A nanobody against a bacterial alpha-D-phosphohexomutase C-terminal domain-containing protein

The starting design was a 118-residue nanobody modelled across a helix, a strand and the adjoining loops of its target, a bacterial alpha-D-phosphohexomutase C-terminal domain-containing protein. All structures and effects on binding described here were computed, and none was tested experimentally.

Target sequence: MLNYSLFPSSGEINSKLDHPKAAIDRVFLAYEAAAENIDYTDGISMEFADWRFNLRSSNTEPVVRLNVESRGDEALMQEKITAILALLRG

Starting binder: EVQLLESGGGEVQPGGSLRLSCAASGFTFSDYIMHWYRQAPGKQREWVSLIRRGGRTNYAESVKGRFTISRDNAKNTLYLQMSSLRAEDTAVYYCARGEGVLLSDYVWGQGTLVTVKP

In silico complex, binder last:
Amino acid sequence: MLNYSLFPSSGEINSKLDHPKAAIDRVFLAYEAAAENIDYTDGISMEFADWRFNLRSSNTEPVVRLNVESRGDEALMQEKITAILALLRG
Amino acid sequence: EVQLLESGGGEVQPGGSLRLSCAASGFTFSDYIMHWYRQAPGKQREWVSLIRRGGRTNYAESVKGRFTISRDNAKNTLYLQMSSLRAEDTAVYYCARGEGVLLSDYVWGQGTLVTVKP
């Protein structure tokens, strides 16, 4: 029996970046107006109608960690991963 | 000069209520996302709540349902109504102006101490 995920998830995607916090802030600026929910508890998390993401930086390495989830929409998740990784790379 | 000045902290019994205020000056208050953060002794500064330019609010899970953030743009004042206070809410509470995760770029008040007696 195959397990279904109603919330496809990228898992943790790590990017090595010269300026991790500035990269996260580029993503913040691109998405904050459209976000239904913004949470600063652990880096930043934003929720939208059919998807969400979390971004956080390492305190010890120049690494940004991205997680993306969608509501049953693998293609949407992959689209947003690609868009966010492009913003992180700047 | 940009300033944030918190007030309203004090000692309270568990289950009690307090209202914090933050007077803002030196900038166009209504243009900014405003936050409350808190810092308990020996712990890192922790996000509590935000209010967006248009008034939409978001809360850390630990305070949801007990705390209400609000703003009065005519008075350049940010508020935090705290109710059902618990010992773990004891902290210095900070008013902050900022966006994103570069907290060194935020404008911070000096903080106001809230002590919930055990």

Numbering is sequential along each chain and follows no antibody scheme. In the middle of the interface, the binder's His35, Trp47 and Leu50 gathered around target Tyr40. On one side, Arg52, Arg53, Arg56 and Asn58 of CDR2 made polar contacts along the target from Glu32 to Ile38. On the other, CDR3 lay against the target helix carrying Lys21, Ile24 and Phe28. Each variant was made from the best design so far, the incumbent, and compared with it.

With L102Y, affinity for the target was predicted to increase. In CDR3, Leu102 had touched only target Lys21, whereas tyrosine also reached Pro20, Ile24 and Ser57. The larger ring probably covered the surface between helix and strand more fully. Elsewhere, binder Trp47 gained contact with target Thr41, and the backbone of binder Glu99 formed a hydrogen bond to target Tyr40. This variant became the incumbent.

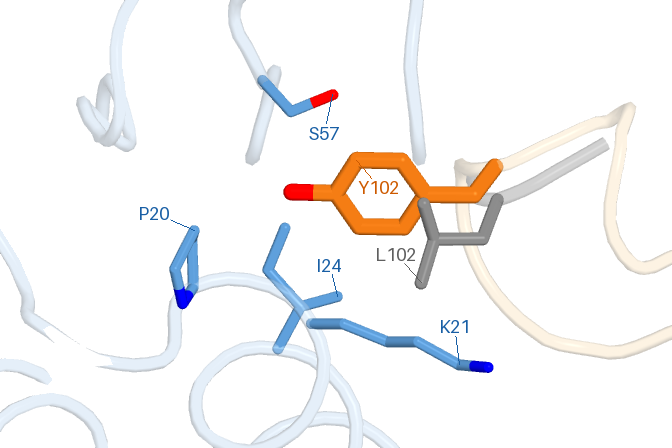
L102Y beside target Pro20, Lys21, Ile24 and Ser57, with the old side chain in gray, the new one in orange and target residues in blue. The close-ups each come from a single predicted structure, whose polar contacts are dashed; the text goes by what most predictions agree on, which may be fewer bonds.

The expected effect of R52F was much weaker binding. Arg52 in CDR2 had hydrogen-bonded to the backbone of target Glu32 and Ala35 while resting against Ile38. With phenylalanine, the binder could not be placed reliably. Arginine suits the exposed carbonyls at the end of a helix, and a ring without hydrogen-bond donors presumably could not replace it.

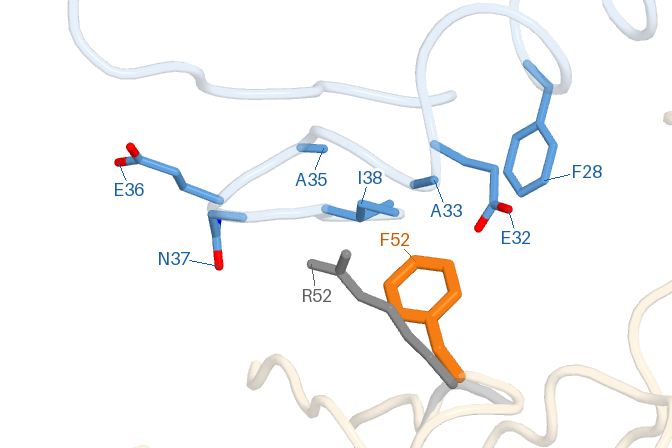
R52F near target Glu32, Ala35 and Ile38.

The N58V variant bound far worse in the prediction. Asn58, also in CDR2, had made a hydrogen bond to target Asn37 and lain against both that residue and Ile38. Valine is similar in size but lacks the amide, which may be why no dependable complex emerged.

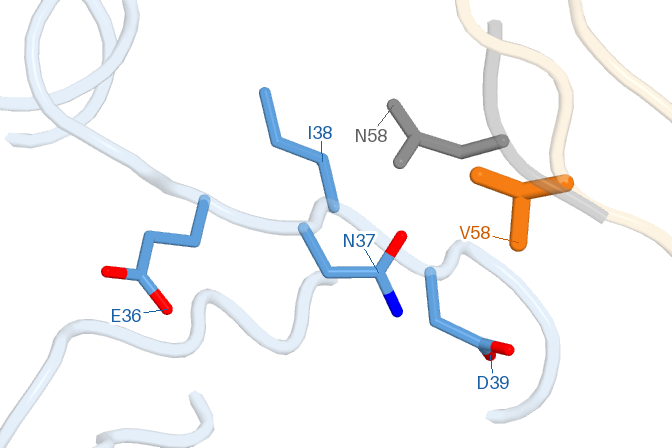
N58V near target Glu36, Asn37, Ile38 and Asp39.

For N58F, the computed verdict was a severely impaired binder. Phenylalanine kept the contact with target Asn37 and Ile38 but lost the hydrogen bond. Binder Arg52 also changed partners, gaining a salt bridge to target Glu32 and leaving Ala35 and Ile38. Taken with the valine result, this suggested that position 58 needed its polar group as well as its packing.

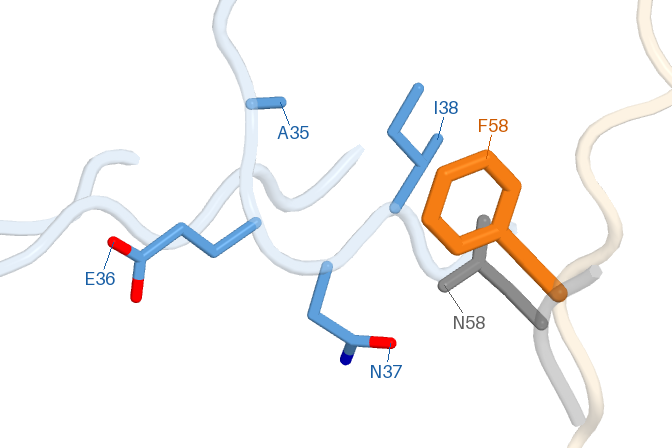
N58F beside target Ala35, Glu36, Asn37 and Ile38.

With H35L, predicted affinity fell sharply. His35 in CDR1 had sat against target Tyr40, and the leucine variant had no trustworthy binding arrangement. A branched aliphatic group was perhaps a poor substitute for a flat, polar ring next to that tyrosine.

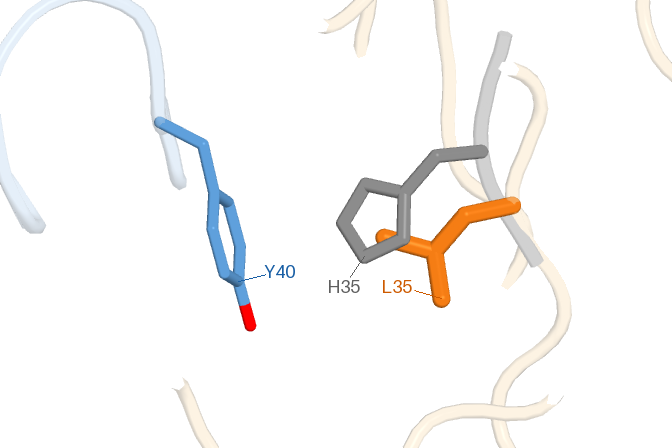
H35L with target Tyr40.

The modelled effect of R56Q was that binding became much weaker. The binder's Arg56, in CDR2, had donated hydrogen bonds to the backbone of target Ala35 and Glu36. Glutamine found no lasting partner, the binder shifted, and its Arg52 lost the bond to the backbone of target Glu32. Although glutamine can donate hydrogen bonds, it probably lacked the reach or charge for this acidic stretch.

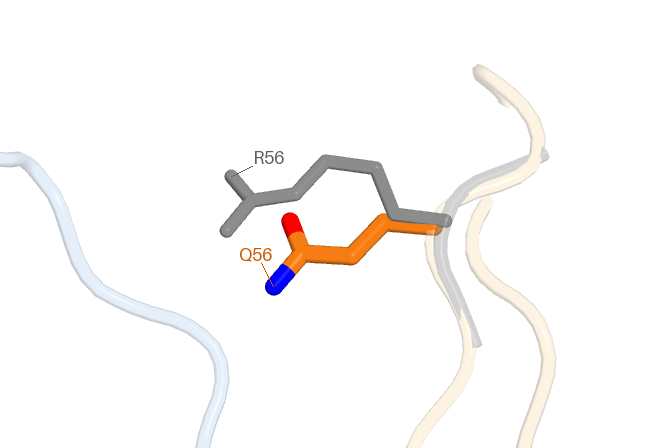
R56Q, with no target residue near enough to be drawn.

The R53E+R56K+Y102L variant was predicted to bind far worse, and its position on the target was uncertain. Glutamate put a negative charge where binder Arg53 had formed a salt bridge with target Glu32. Lysine kept the charge at 56 without the guanidinium that had bonded to the target backbone, and leucine removed the ring at 102. Any of these could have contributed, and the L102Y design remained the incumbent.

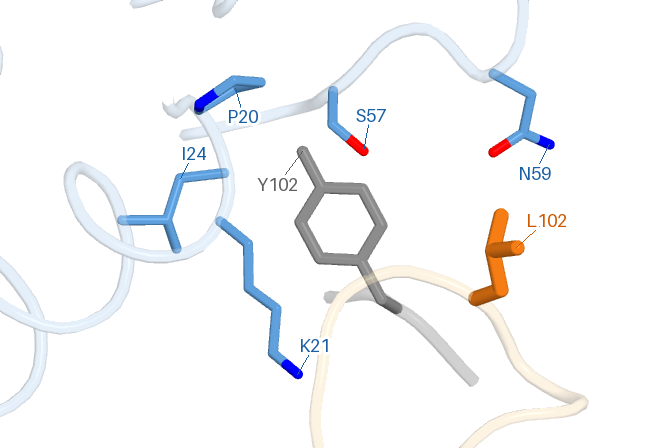
The Y102L edit near target Pro20, Lys21, Ile24 and Ser57.

For R53V+E99I+V101Q, the computed verdict was an improved binder. Val53 gave up the salt bridge to target Glu32 and made no consistent contact. In CDR3, Glu99 had leaned on target Phe28, while isoleucine extended along the helix to Asp25 and Leu29 as well and kept the backbone hydrogen bond to Tyr40. A nonpolar side chain plausibly suited that helix face better than an acid.

Gln101 still touched target Gly43 and Ile44, but traded valine's packing against Ile24 and Ser57 for contact with the target's own Arg56 and hydrogen bonds to the backbone of Leu55 and Ser57. Binder Trp47 lost target Thr41, and binder Tyr102 lost target Ile24. This comparison could not assign credit to any one edit, and all three passed into the new incumbent.

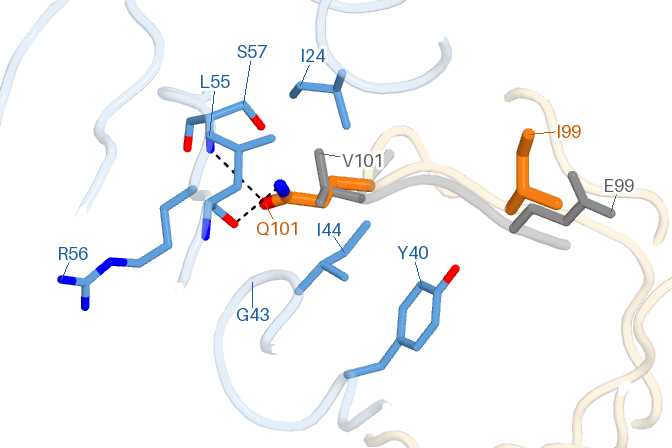
V101Q and E99I among target Ile24, Tyr40, Ile44, Leu55 and Ser57.

With R52V+G100Y+Q101Y, affinity was expected to drop steeply. No convincing complex was obtained. The edits removed the side chains through which binder Arg52 and Gln101 had bonded to the target backbone. They also put a large ring at Gly100, which had only grazed target Ile24, Asp25, Tyr40 and Ile44. Lost hydrogen bonds and crowding in CDR3 were both possible causes.

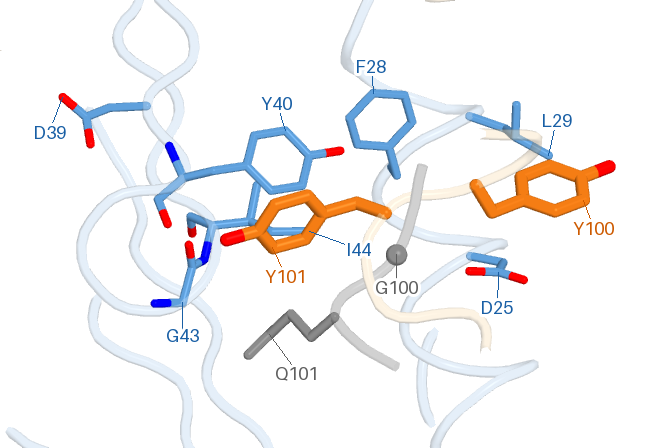
Q101Y and G100Y near target Asp25, Phe28, Tyr40 and Ile44.

The predicted effect of Y102L alone was much weaker binding. Tyrosine had covered target Pro20, Lys21 and Ser57, but leucine held no persistent contact. Its neighbors loosened too: binder Ile99 left target Asp25, and binder Gln101 lost target Leu55 and Arg56. The ring therefore seemed to help seat the surrounding loop.

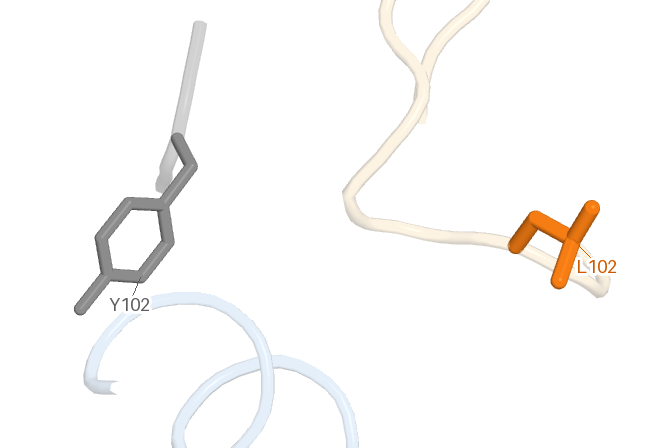
Y102L, with no target residue within drawing range.

The N58T+I99T+Q101V variant bound far worse, according to the prediction, and could not be positioned with confidence. Threonine replaced both the amide that had bonded to target Asn37 and the isoleucine that had lain along Asp25, Phe28 and Leu29. Valine removed the group that had bonded to the backbone of target Leu55 and Ser57. How the loss divided among the edits could not be told from this variant.

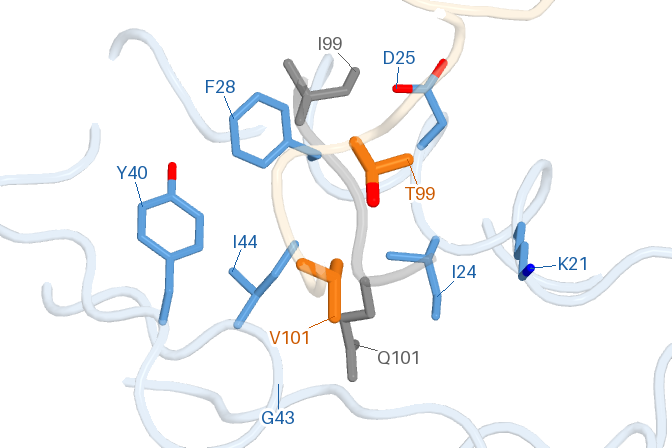
Q101V and I99T near target Ile24, Asp25, Phe28 and Ile44.

For I99M+Y102D+Y106P, the modelled verdict was a greatly impaired binder, without a reliable placement. Methionine brought a more flexible chain to the site facing target Phe28, and aspartate replaced the ring over Pro20 and Lys21 with a short acid. Binder Tyr106 had only brushed target Tyr40, but proline there might have distorted CDR3. These possibilities were not separated.

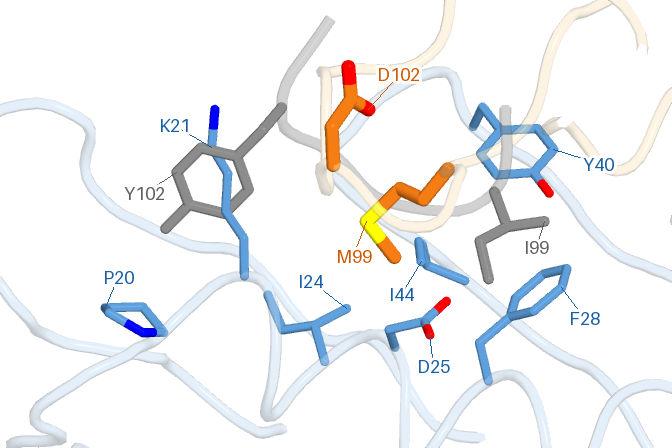
I99M and Y102D near target Pro20, Lys21, Asp25 and Phe28.

With D105L, computed affinity decreased greatly. Both aspartate and leucine at this CDR3 position touched target Lys21, so the contacts did not explain the result. A negative charge near the lysine may have mattered even without a salt bridge.

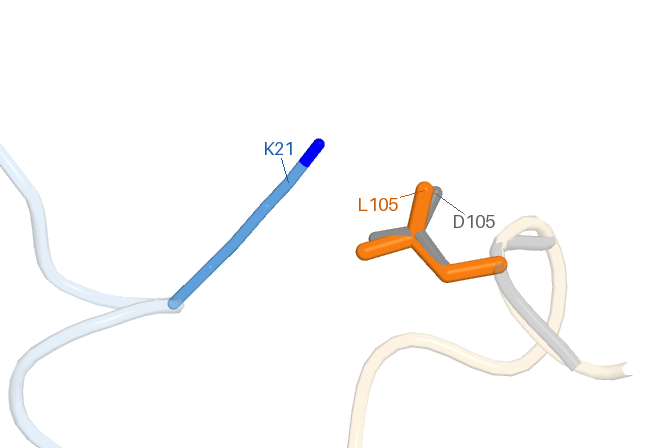
D105L beside target Lys21.

The expected effect of R52I was a large weakening of binding. Isoleucine might have suited target Ile38, but its side chain could not reproduce arginine's bonds to the backbone of Glu32 and Ala35, and no credible complex resulted. Aromatic and aliphatic replacements had now fared alike, pointing to the importance of arginine's polar tip.

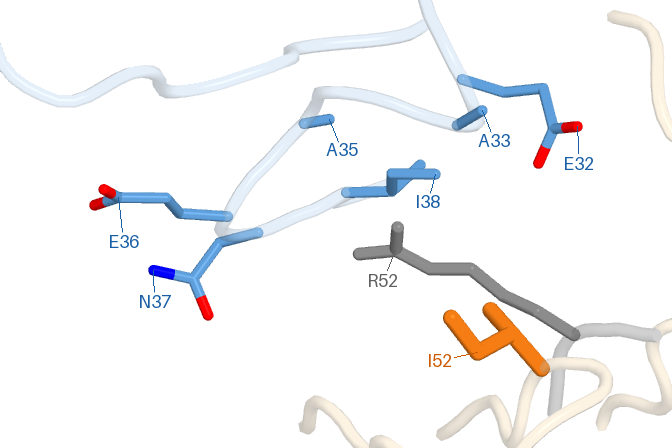
R52I near target Glu32, Ala35 and Ile38.

The R56W variant was modelled as binding far worse. Arginine's bonds to the backbone of target Ala35 and Glu36 disappeared, and tryptophan settled against nothing on the target. Binder Ile33 gained contact with target Glu32, and binder Asn58 exchanged its packing against target Ile38 for a bond to that residue's backbone. Neither these adjustments nor the extra bulk appeared to make up for the arginine.

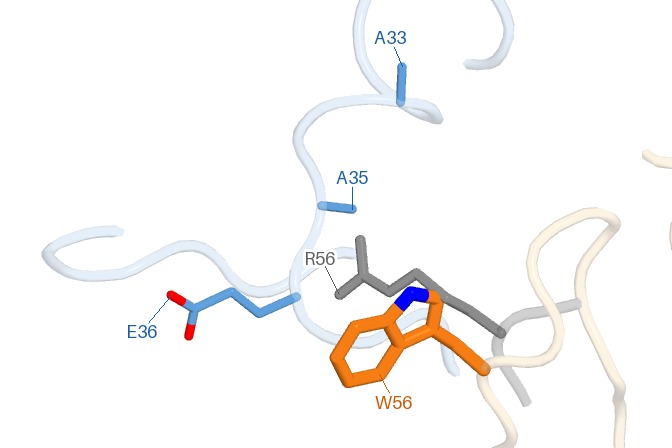
R56W near target Ala33, Ala35 and Glu36.

For I99E, the predicted verdict was a much poorer binder. Isoleucine had lain along target Asp25, Phe28 and Leu29, with a backbone bond to Tyr40, whereas glutamate only skimmed Phe28. Binder Gln101 also lost its bond to target Leu55. This reversal isolated one of the three edits accepted together and supported a contribution from Ile99. A carboxylate was probably ill suited to a nonpolar patch bordered by an aspartate.

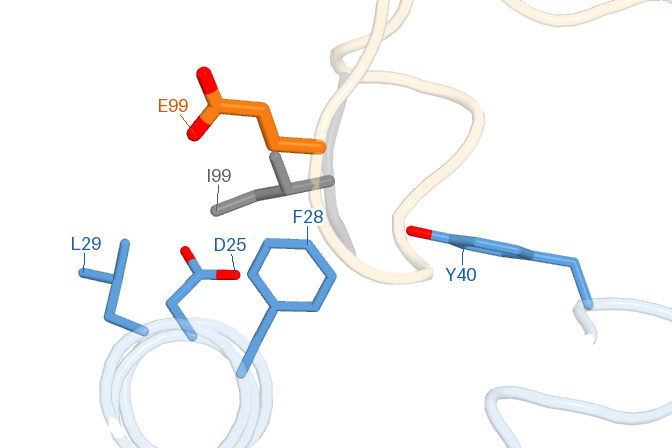
I99E beside target Asp25, Phe28, Leu29 and Tyr40.

With Q101V, affinity was predicted to rise. Valine gave up the bonds to the backbone of target Leu55 and Ser57 and the contact with target Arg56, and fitted against Ile24, Gly43, Ile44 and Ser57. Binder Tyr102 also regained target Ile24. Compact nonpolar packing was apparently worth more here than hydrogen bonds, perhaps because an amide must shed water to make them. The earlier gain from three edits had thus probably come despite the glutamine. This variant became the incumbent.

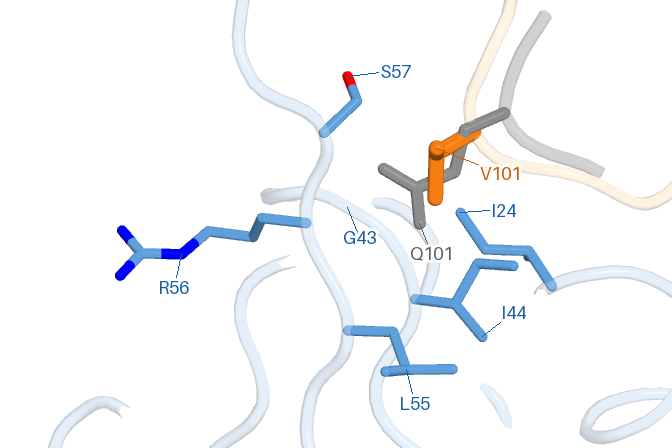
Q101V among target Ile24, Gly43, Ile44, Leu55 and Ser57.

The computed effect of Y102S was weaker binding. Serine kept contact with target Lys21 but lost Pro20, Ile24 and Ser57, while binder Asn58 gained packing against target Asn37. As with leucine, a smaller side chain seemed unable to span the surface that tyrosine covered, and the incumbent stayed.

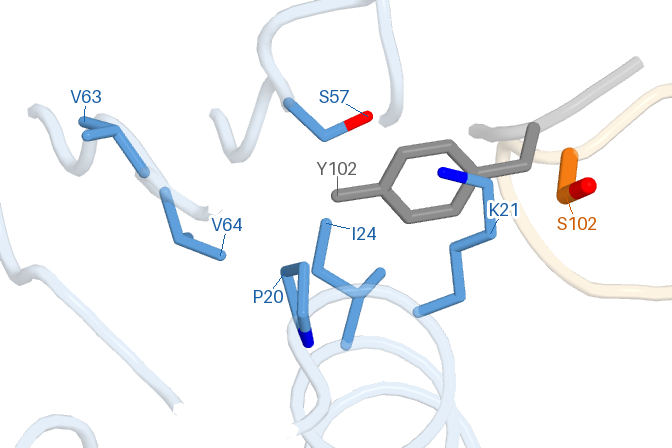
Y102S near target Pro20, Lys21, Ile24 and Ser57.

The best design overall carried R53V+E99I+L102Y, with position 101 back at its starting valine. It was predicted to bind far better than the starting design, and its interface was modelled with confidence.

Final binder: EVQLLESGGGEVQPGGSLRLSCAASGFTFSDYIMHWYRQAPGKQREWVSLIRVGGRTNYAESVKGRFTISRDNAKNTLYLQMSSLRAEDTAVYYCARGIGVYLSDYVWGQGTLVTVKP

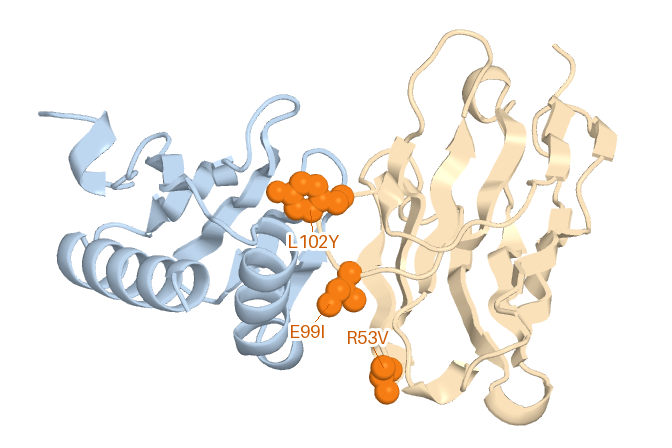
The whole final complex, with the target pale blue, the binder pale orange and the side chains that differ from the start as orange spheres.

Against this target, the predictions favored a polar CDR2 and a largely nonpolar CDR3 tip on either side of target Tyr40. In CDR2, they favored arginine at 52 and 56 to bond to the target backbone around Glu32 and Ala35, and asparagine at 58 to pair with target Asn37. The salt bridge from binder position 53 could be given up, although valine there was never tested alone. Around target Tyr40, the binder's His35 was preferred to leucine, while Trp47 and Leu50 supplied contacts but were not varied.

In CDR3, the predictions favored isoleucine at 99 against target Phe28 and Leu29, a compact valine at 101 against Ile24 and Ile44, a tyrosine ring at 102 across Pro20, Lys21, Ile24 and Ser57, and aspartate over leucine at 105 near Lys21. They disfavored hydrophobic replacements for the hydrogen-bonding side chains at 52, 56 and 58, glutamine at 56 or 101, an acid at 99 and smaller side chains at 102.